Student: The target is an RNA polymerase sigma subunit from Amycolatopsis, possibly just one domain: METAEKLCVHPSETCGAAVADAVAGDPAAIDRLIAAVRPSVVRYCRARIGKHGDGFGPADEVAQEVCISVLTALPTRRDDGSFRAFVYEIAHQRVGEAVGAGDGLGAFVRELPEIEREVVVLRVAVGLSAEQTAEAMGSTLSAVRQIQHRAMKHLRG

The starting minibinder is: MKTLEEFRKLFREMEKGWNLEELVTNLLDLKDYYEEMDDGDDEEEVKEMMSRTKKAIKKILNS

Here is the predicted structure of the unmutated complex.
């Protein structure tokens, strides 16, 4: 049995139940949802934004903004969509607005095409499986594996 | 696809010191191997290899 996934989209619908209660305004459900989502969002933001002179402060601020945005957008989220994809899209957008600064996985992922960089970040920093990465990006397992293969060629050579 | 014995050899070389590129590409290979392996055989050994590789990456990124 796999433990809870890093972006808090577990096939067992645990996040789904918390999402419904949080939309209804239950403070405990909101706390549980954020506790489940925040670690993955922090890892993503730190990987994309990186350290600045005062450590991870700027990345962690963006991560907090992502968590707030998730809660704010939650009532308008479509029921039939992946919650992992929903969280990823918000995180990706917020980081894109901030990224003019540093780079967390170092220079080598910075040179990758954007789609390859995202696969590497999700697989390495966030810790998603290939299937979970496909889910987050709205792609297929086959496409993720091909993108990863190209990324590995670029990183090796 | 690398075999488990090939991963074992690479992992022993990792203790001599690897750069970030080597660590990331080997972690991705290990994760792919893990996701396709059957339960129970060498699962814990592969998990340990991944865990130590992740720690090495984290140390470089945090230093």

Where do they meet?

Tutor: The binder's second helix lies across the target's hydrophobic F108, V124, M152 and L155 and its positively charged R123, R145 and R156. The third helix reaches target G104 and L105. Every structure and change in binding here is predicted, not measured.

Student: The first candidate has T25D and K31R. Binder T25 packs against target M152, L155 and R156, while K31 rests on target R123 despite their like charges. Is this likely to strengthen binding?

Tutor: No, it probably weakens it. No reliable pose emerges. Aspartate may suit those greasy neighbours poorly, but either substitution could be responsible.

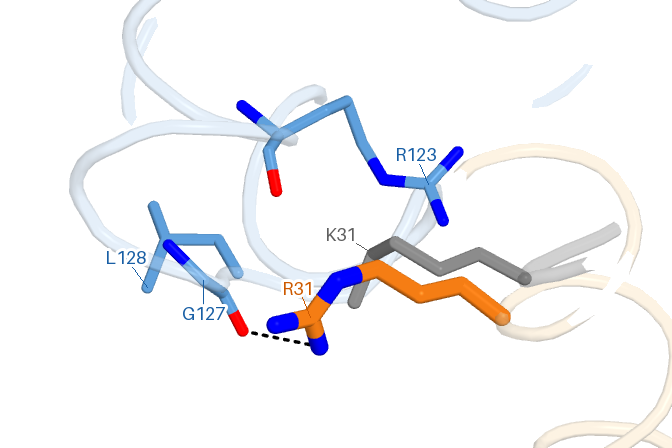
K31R near target R123, G127 and L128, with the old side chain gray, the new one orange and target residues blue. In every panel, a dashed line is a polar contact in that particular model; the text follows the consensus of the predictions, so the two can differ.

Student: Binder D32 forms salt bridges with target R123 and R145 and a hydrogen bond with Q148. How do D32N and K31P, its neighbour against R123, affect the favourability of binding?

Tutor: It is predicted to go down, and the pose is uncertain. Asparagine removes the charge, and proline tends to disrupt helices.

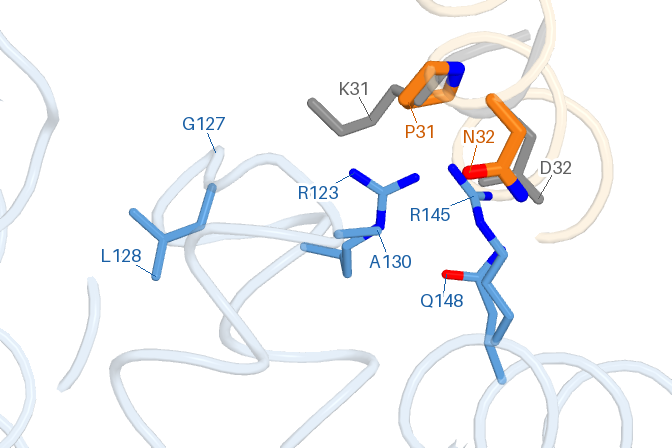
D32N and K31P laid onto the earlier pose, near target R123, R145 and Q148.

Student: Suppose V24L and D32K are present, changing the contact with target F108 and those same salt bridges. Is this a poorer binder?

Tutor: Yes, a poorer one in the prediction, with no dependable placement. Lysine facing arginines is a plausible cause, though leucine isn't tested alone.

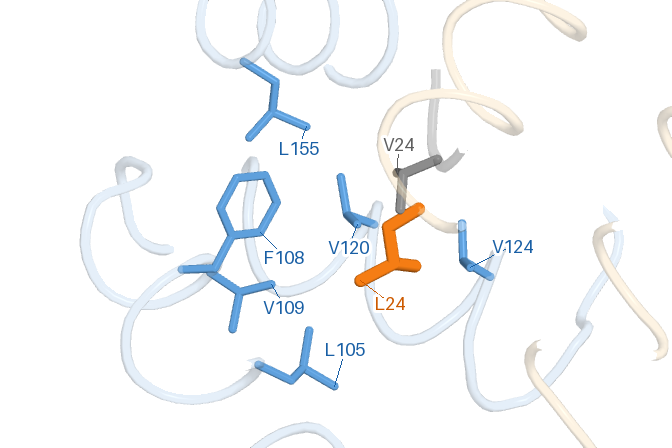
V24L near target F108, V120, V124 and L155.

Student: Binder E21 touches target L155 and R156 and hydrogen-bonds to the R156 backbone. Can E21A out-bind the incumbent, still our starting design?

Tutor: Yes, by a large predicted margin, and it becomes the incumbent. A21 contacts target F108 instead. A small, helix-favouring residue may fit this hydrophobic edge better than a charged one, even at the cost of a hydrogen bond.

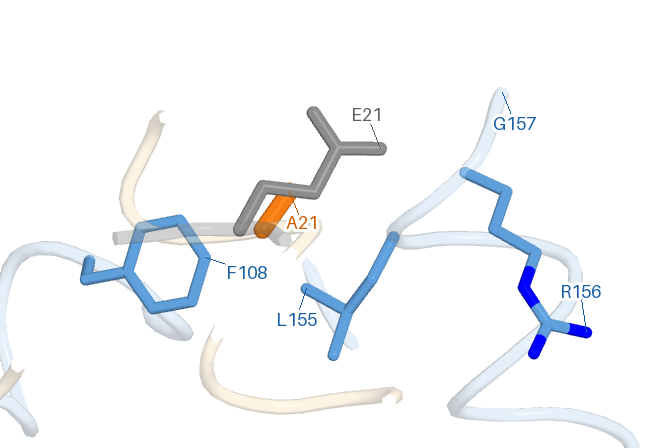
E21A near target F108, L155 and R156.

Student: Binder E35 pairs with target R123, touches S129 and hydrogen-bonds to the A130 backbone. Binder L61 lies against target G104 and L105. Which direction does binding move with E35D and L61M?

Tutor: Sharply downward, by prediction, without a trustworthy pose. Aspartate keeps the charge but may lack the reach; methionine could also contribute.

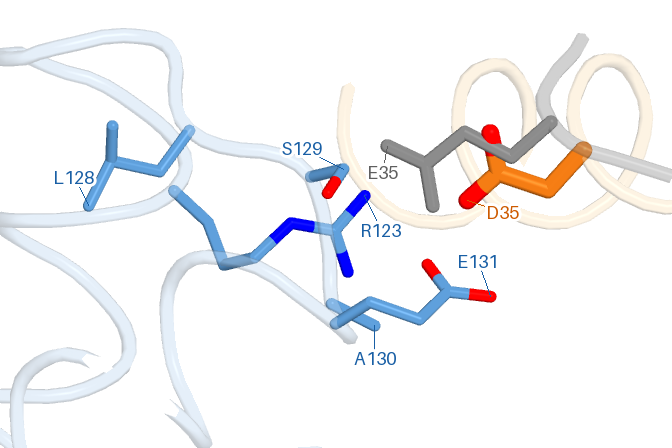
E35D near target R123, S129 and A130.

Student: Binder K31 and D32 both meet target R123, and D32 also bonds to Q148. Tell me if K31W with D32Y compromises binding.

Tutor: Yes, predicted binding is badly compromised, and the pose is unresolved. Two bulky rings may crowd this polar patch, and a salt bridge becomes impossible.

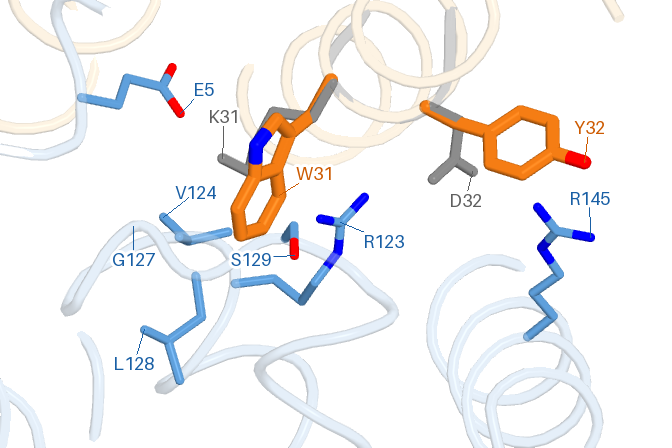
K31W and D32Y laid onto the earlier pose, near target R123, V124 and R145.

Student: Are A21I and K31R, at the contacts with target F108 and R123 respectively, likely to strengthen binding?

Tutor: No, they probably weaken it greatly. No reliable complex appears. Branched isoleucine may be too large here, but K31R also features in an earlier loss, so the blame is unclear.

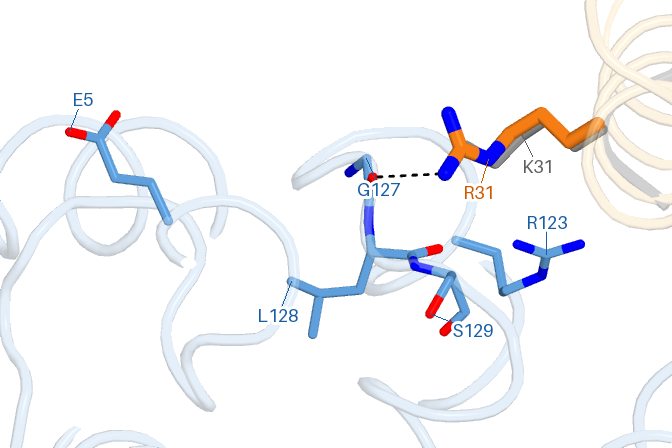
K31R near target R123, G127 and L128.

Student: Binder D29 forms a salt bridge with target R156, while K54, in the third helix, has no consistent target contact. How do D29E and K54L affect favourability?

Tutor: It goes up in the prediction, making this the incumbent, with E21A retained. E29 keeps the salt bridge and adds packing against target M152, while L54 grazes V124. Glutamate's extra length may help, but the substitutions' contributions can't be separated.

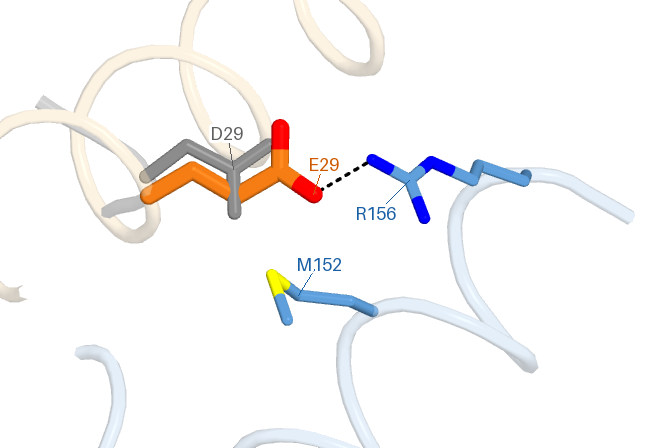
D29E near target M152 and R156.

Student: Binder F7, in the first helix, makes no lasting target contact. Suppose F7L is present. Is this a poorer binder?

Tutor: Yes, it is predicted to be poorer. Leucine makes no lasting contact either, so the interface offers no explanation. Perhaps phenylalanine supports the binder's fold.

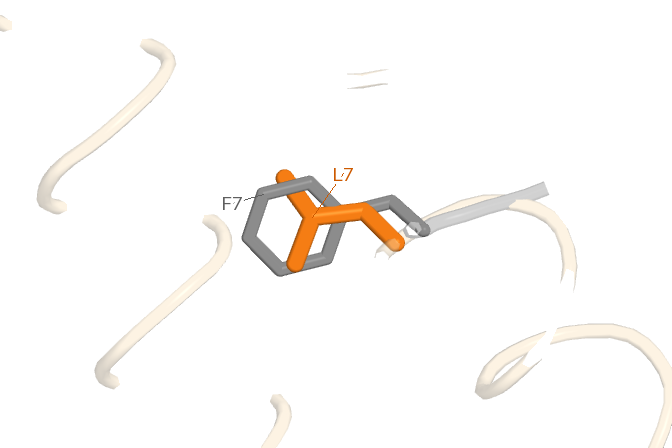
F7L, with no target residue close enough to draw.

Student: Binder L20 sits against target F108, and E35 meets target R123, S129 and A130. Can L20M with E35T out-bind the incumbent?

Tutor: No, it is predicted to fall far short, with no credible pose. Threonine lacks glutamate's length and charge, though methionine's effect is unknown.

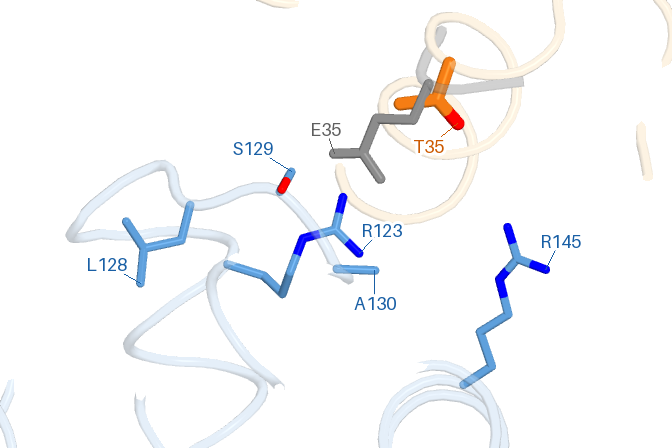
E35T near target R123, S129 and A130.

Student: Binder E29 touches target M152 and pairs with R156; E36 pairs with target R145. Which direction does binding move with E29K and E36I?

Tutor: Downward, in the prediction. K29 still touches M152 and I36 brushes R145, but both salt bridges vanish, which probably matters. Binder T25 also loses target L155 and R156.

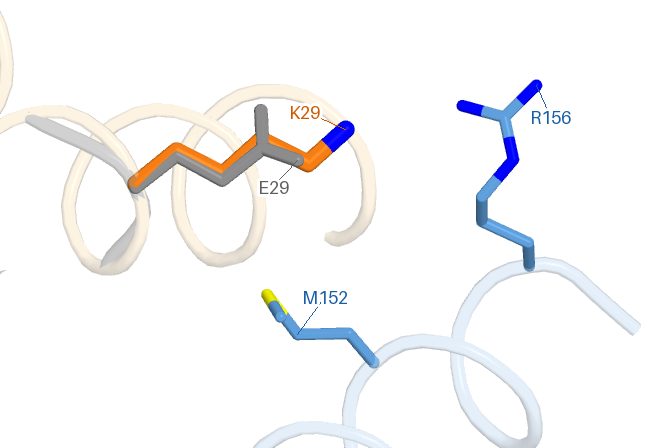
E29K near target M152 and R156.

Student: Tell me if E29A with D32E compromises binding. The old residues hold target M152 and R156, and R123, R145 and Q148, respectively.

Tutor: Yes, modelled binding is compromised. A29 only skims M152, and E32 hydrogen-bonds to target H149 instead of its former partners. Binder L28 and K31 gain hydrogen bonds, but these apparently don't repay the lost salt bridges.

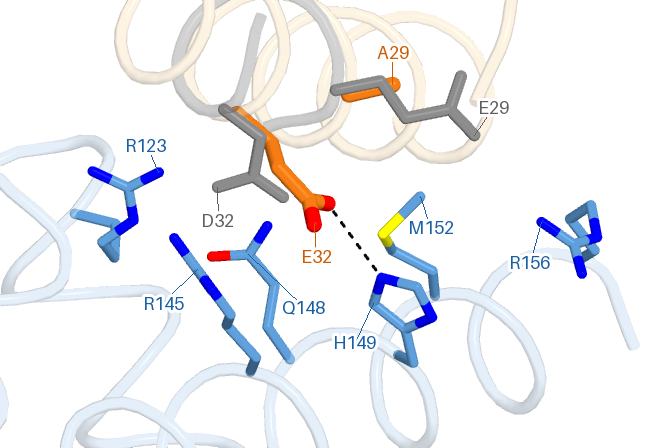
D32E and E29A near target R123, R145, Q148, H149, M152 and R156.

Student: Binder T25 nestles against target M152, L155 and R156. Is T25K likely to strengthen binding?

Tutor: No, it probably weakens it. K25 packs against M152 and L155 and hydrogen-bonds to their backbones, yet binder E29 loses its salt bridge to target R156. The long, positive side chain may displace that arginine.

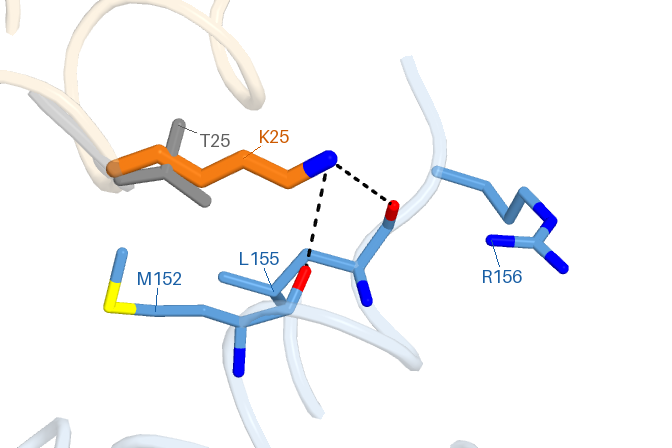
T25K near target M152, L155 and R156.

Student: Binder K31 leans on target R123, while K47 has no persistent target contact. How do K31Y and K47E affect favourability?

Tutor: Predicted favourability drops steeply, and the placement is unreliable. A rigid ring may fit worse than flexible lysine, though K47E could affect the binder itself.

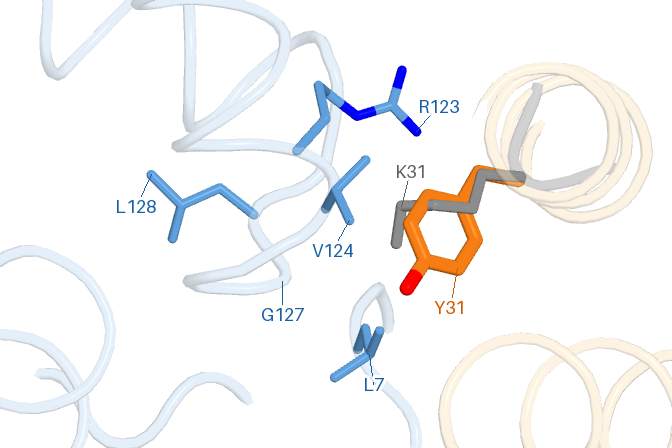
K31Y near target R123, V124 and L128.

Student: Suppose K31Y, beside target R123, comes with E29Q, at the contact with target M152 and R156. Is this a poorer binder?

Tutor: Yes, a far poorer one by prediction, again without a settled pose. Repetition casts suspicion on tyrosine, but glutamine also gives up the charge facing R156.

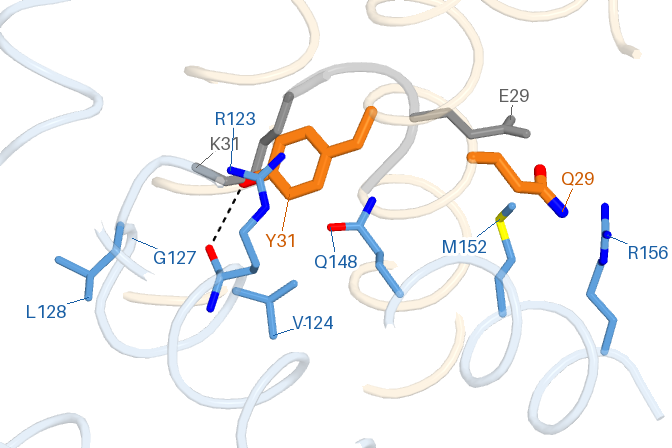
K31Y and E29Q near target R123, V124, M152 and R156.

Student: Can K31E with L61N out-bind the incumbent? Binder K31 faces target R123, and L61 covers target G104 and L105.

Tutor: No, it falls far short in the prediction. E31 does form a salt bridge with R123, but N61 keeps only G104. Losing hydrophobic contact with L105 may outweigh the new pairing, though neither substitution is isolated.

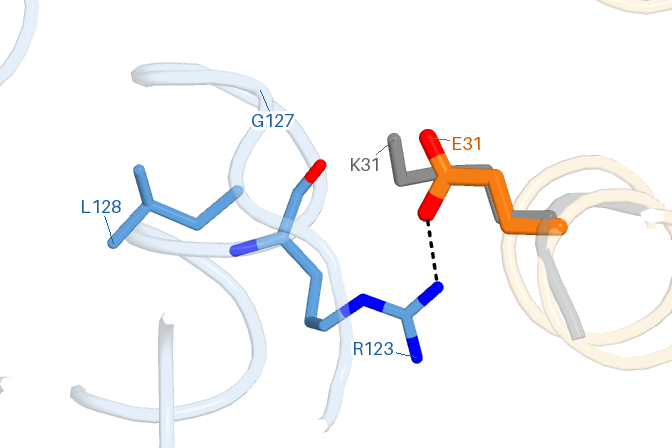
K31E near target R123, G127 and L128.

Student: Which direction does binding move with E29M and E35Q? Binder E29 meets target M152 and R156; E35 meets target R123, S129 and A130.

Tutor: Steeply downward, as predicted, with no convincing pose. Both substitutions roughly preserve length while removing charge, suggesting that shape alone isn't enough.

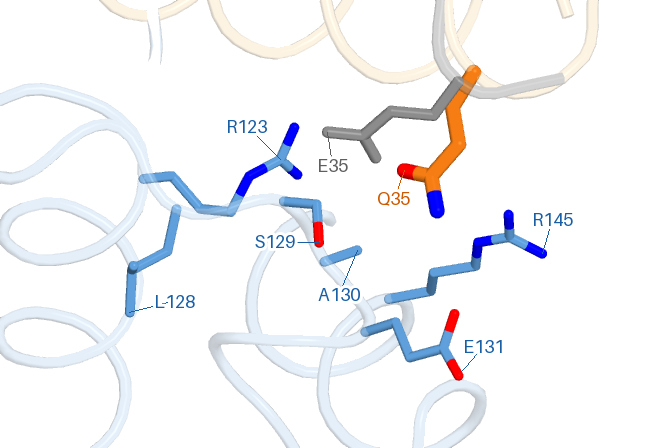
E35Q near target R123, S129 and A130.

Student: Which design is best overall?

Tutor: The one carrying E21A, D29E and K54L. Its modelled interface is confident, and it is predicted to bind far better than the start: MKTLEEFRKLFREMEKGWNLAELVTNLLELKDYYEEMDDGDDEEEVKEMMSRTLKAIKKILNS

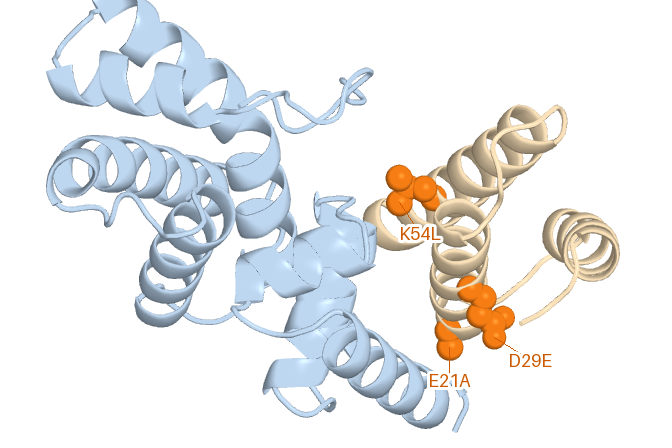
The final complex, target pale blue and binder pale orange, with side chains that differ from the start as orange spheres.

Student: So what does this target want from a binder?

Tutor: The predictions favour a helix with hydrophobic packing and well-placed acids. Binder L20 and V24 cover target F108, L27 and L28 meet V124, and compact T25 sits against M152 and L155. From the third helix, L61 covers target L105. Position 21 does better with alanine than glutamate.

Among the acids, binder E29 faces target R156, D32 faces R123 and R145, E35 faces R123, and E36 faces R145. Length may matter alongside charge, since candidates with D32E or E35D fare worse.

The predictions disfavour neutralising or reversing those acids, putting a charge at 25, making 61 polar, or swapping F7 for leucine. They also favour keeping K31, despite its positive neighbour. Most of these warnings come from paired substitutions, so they are less certain for any single position.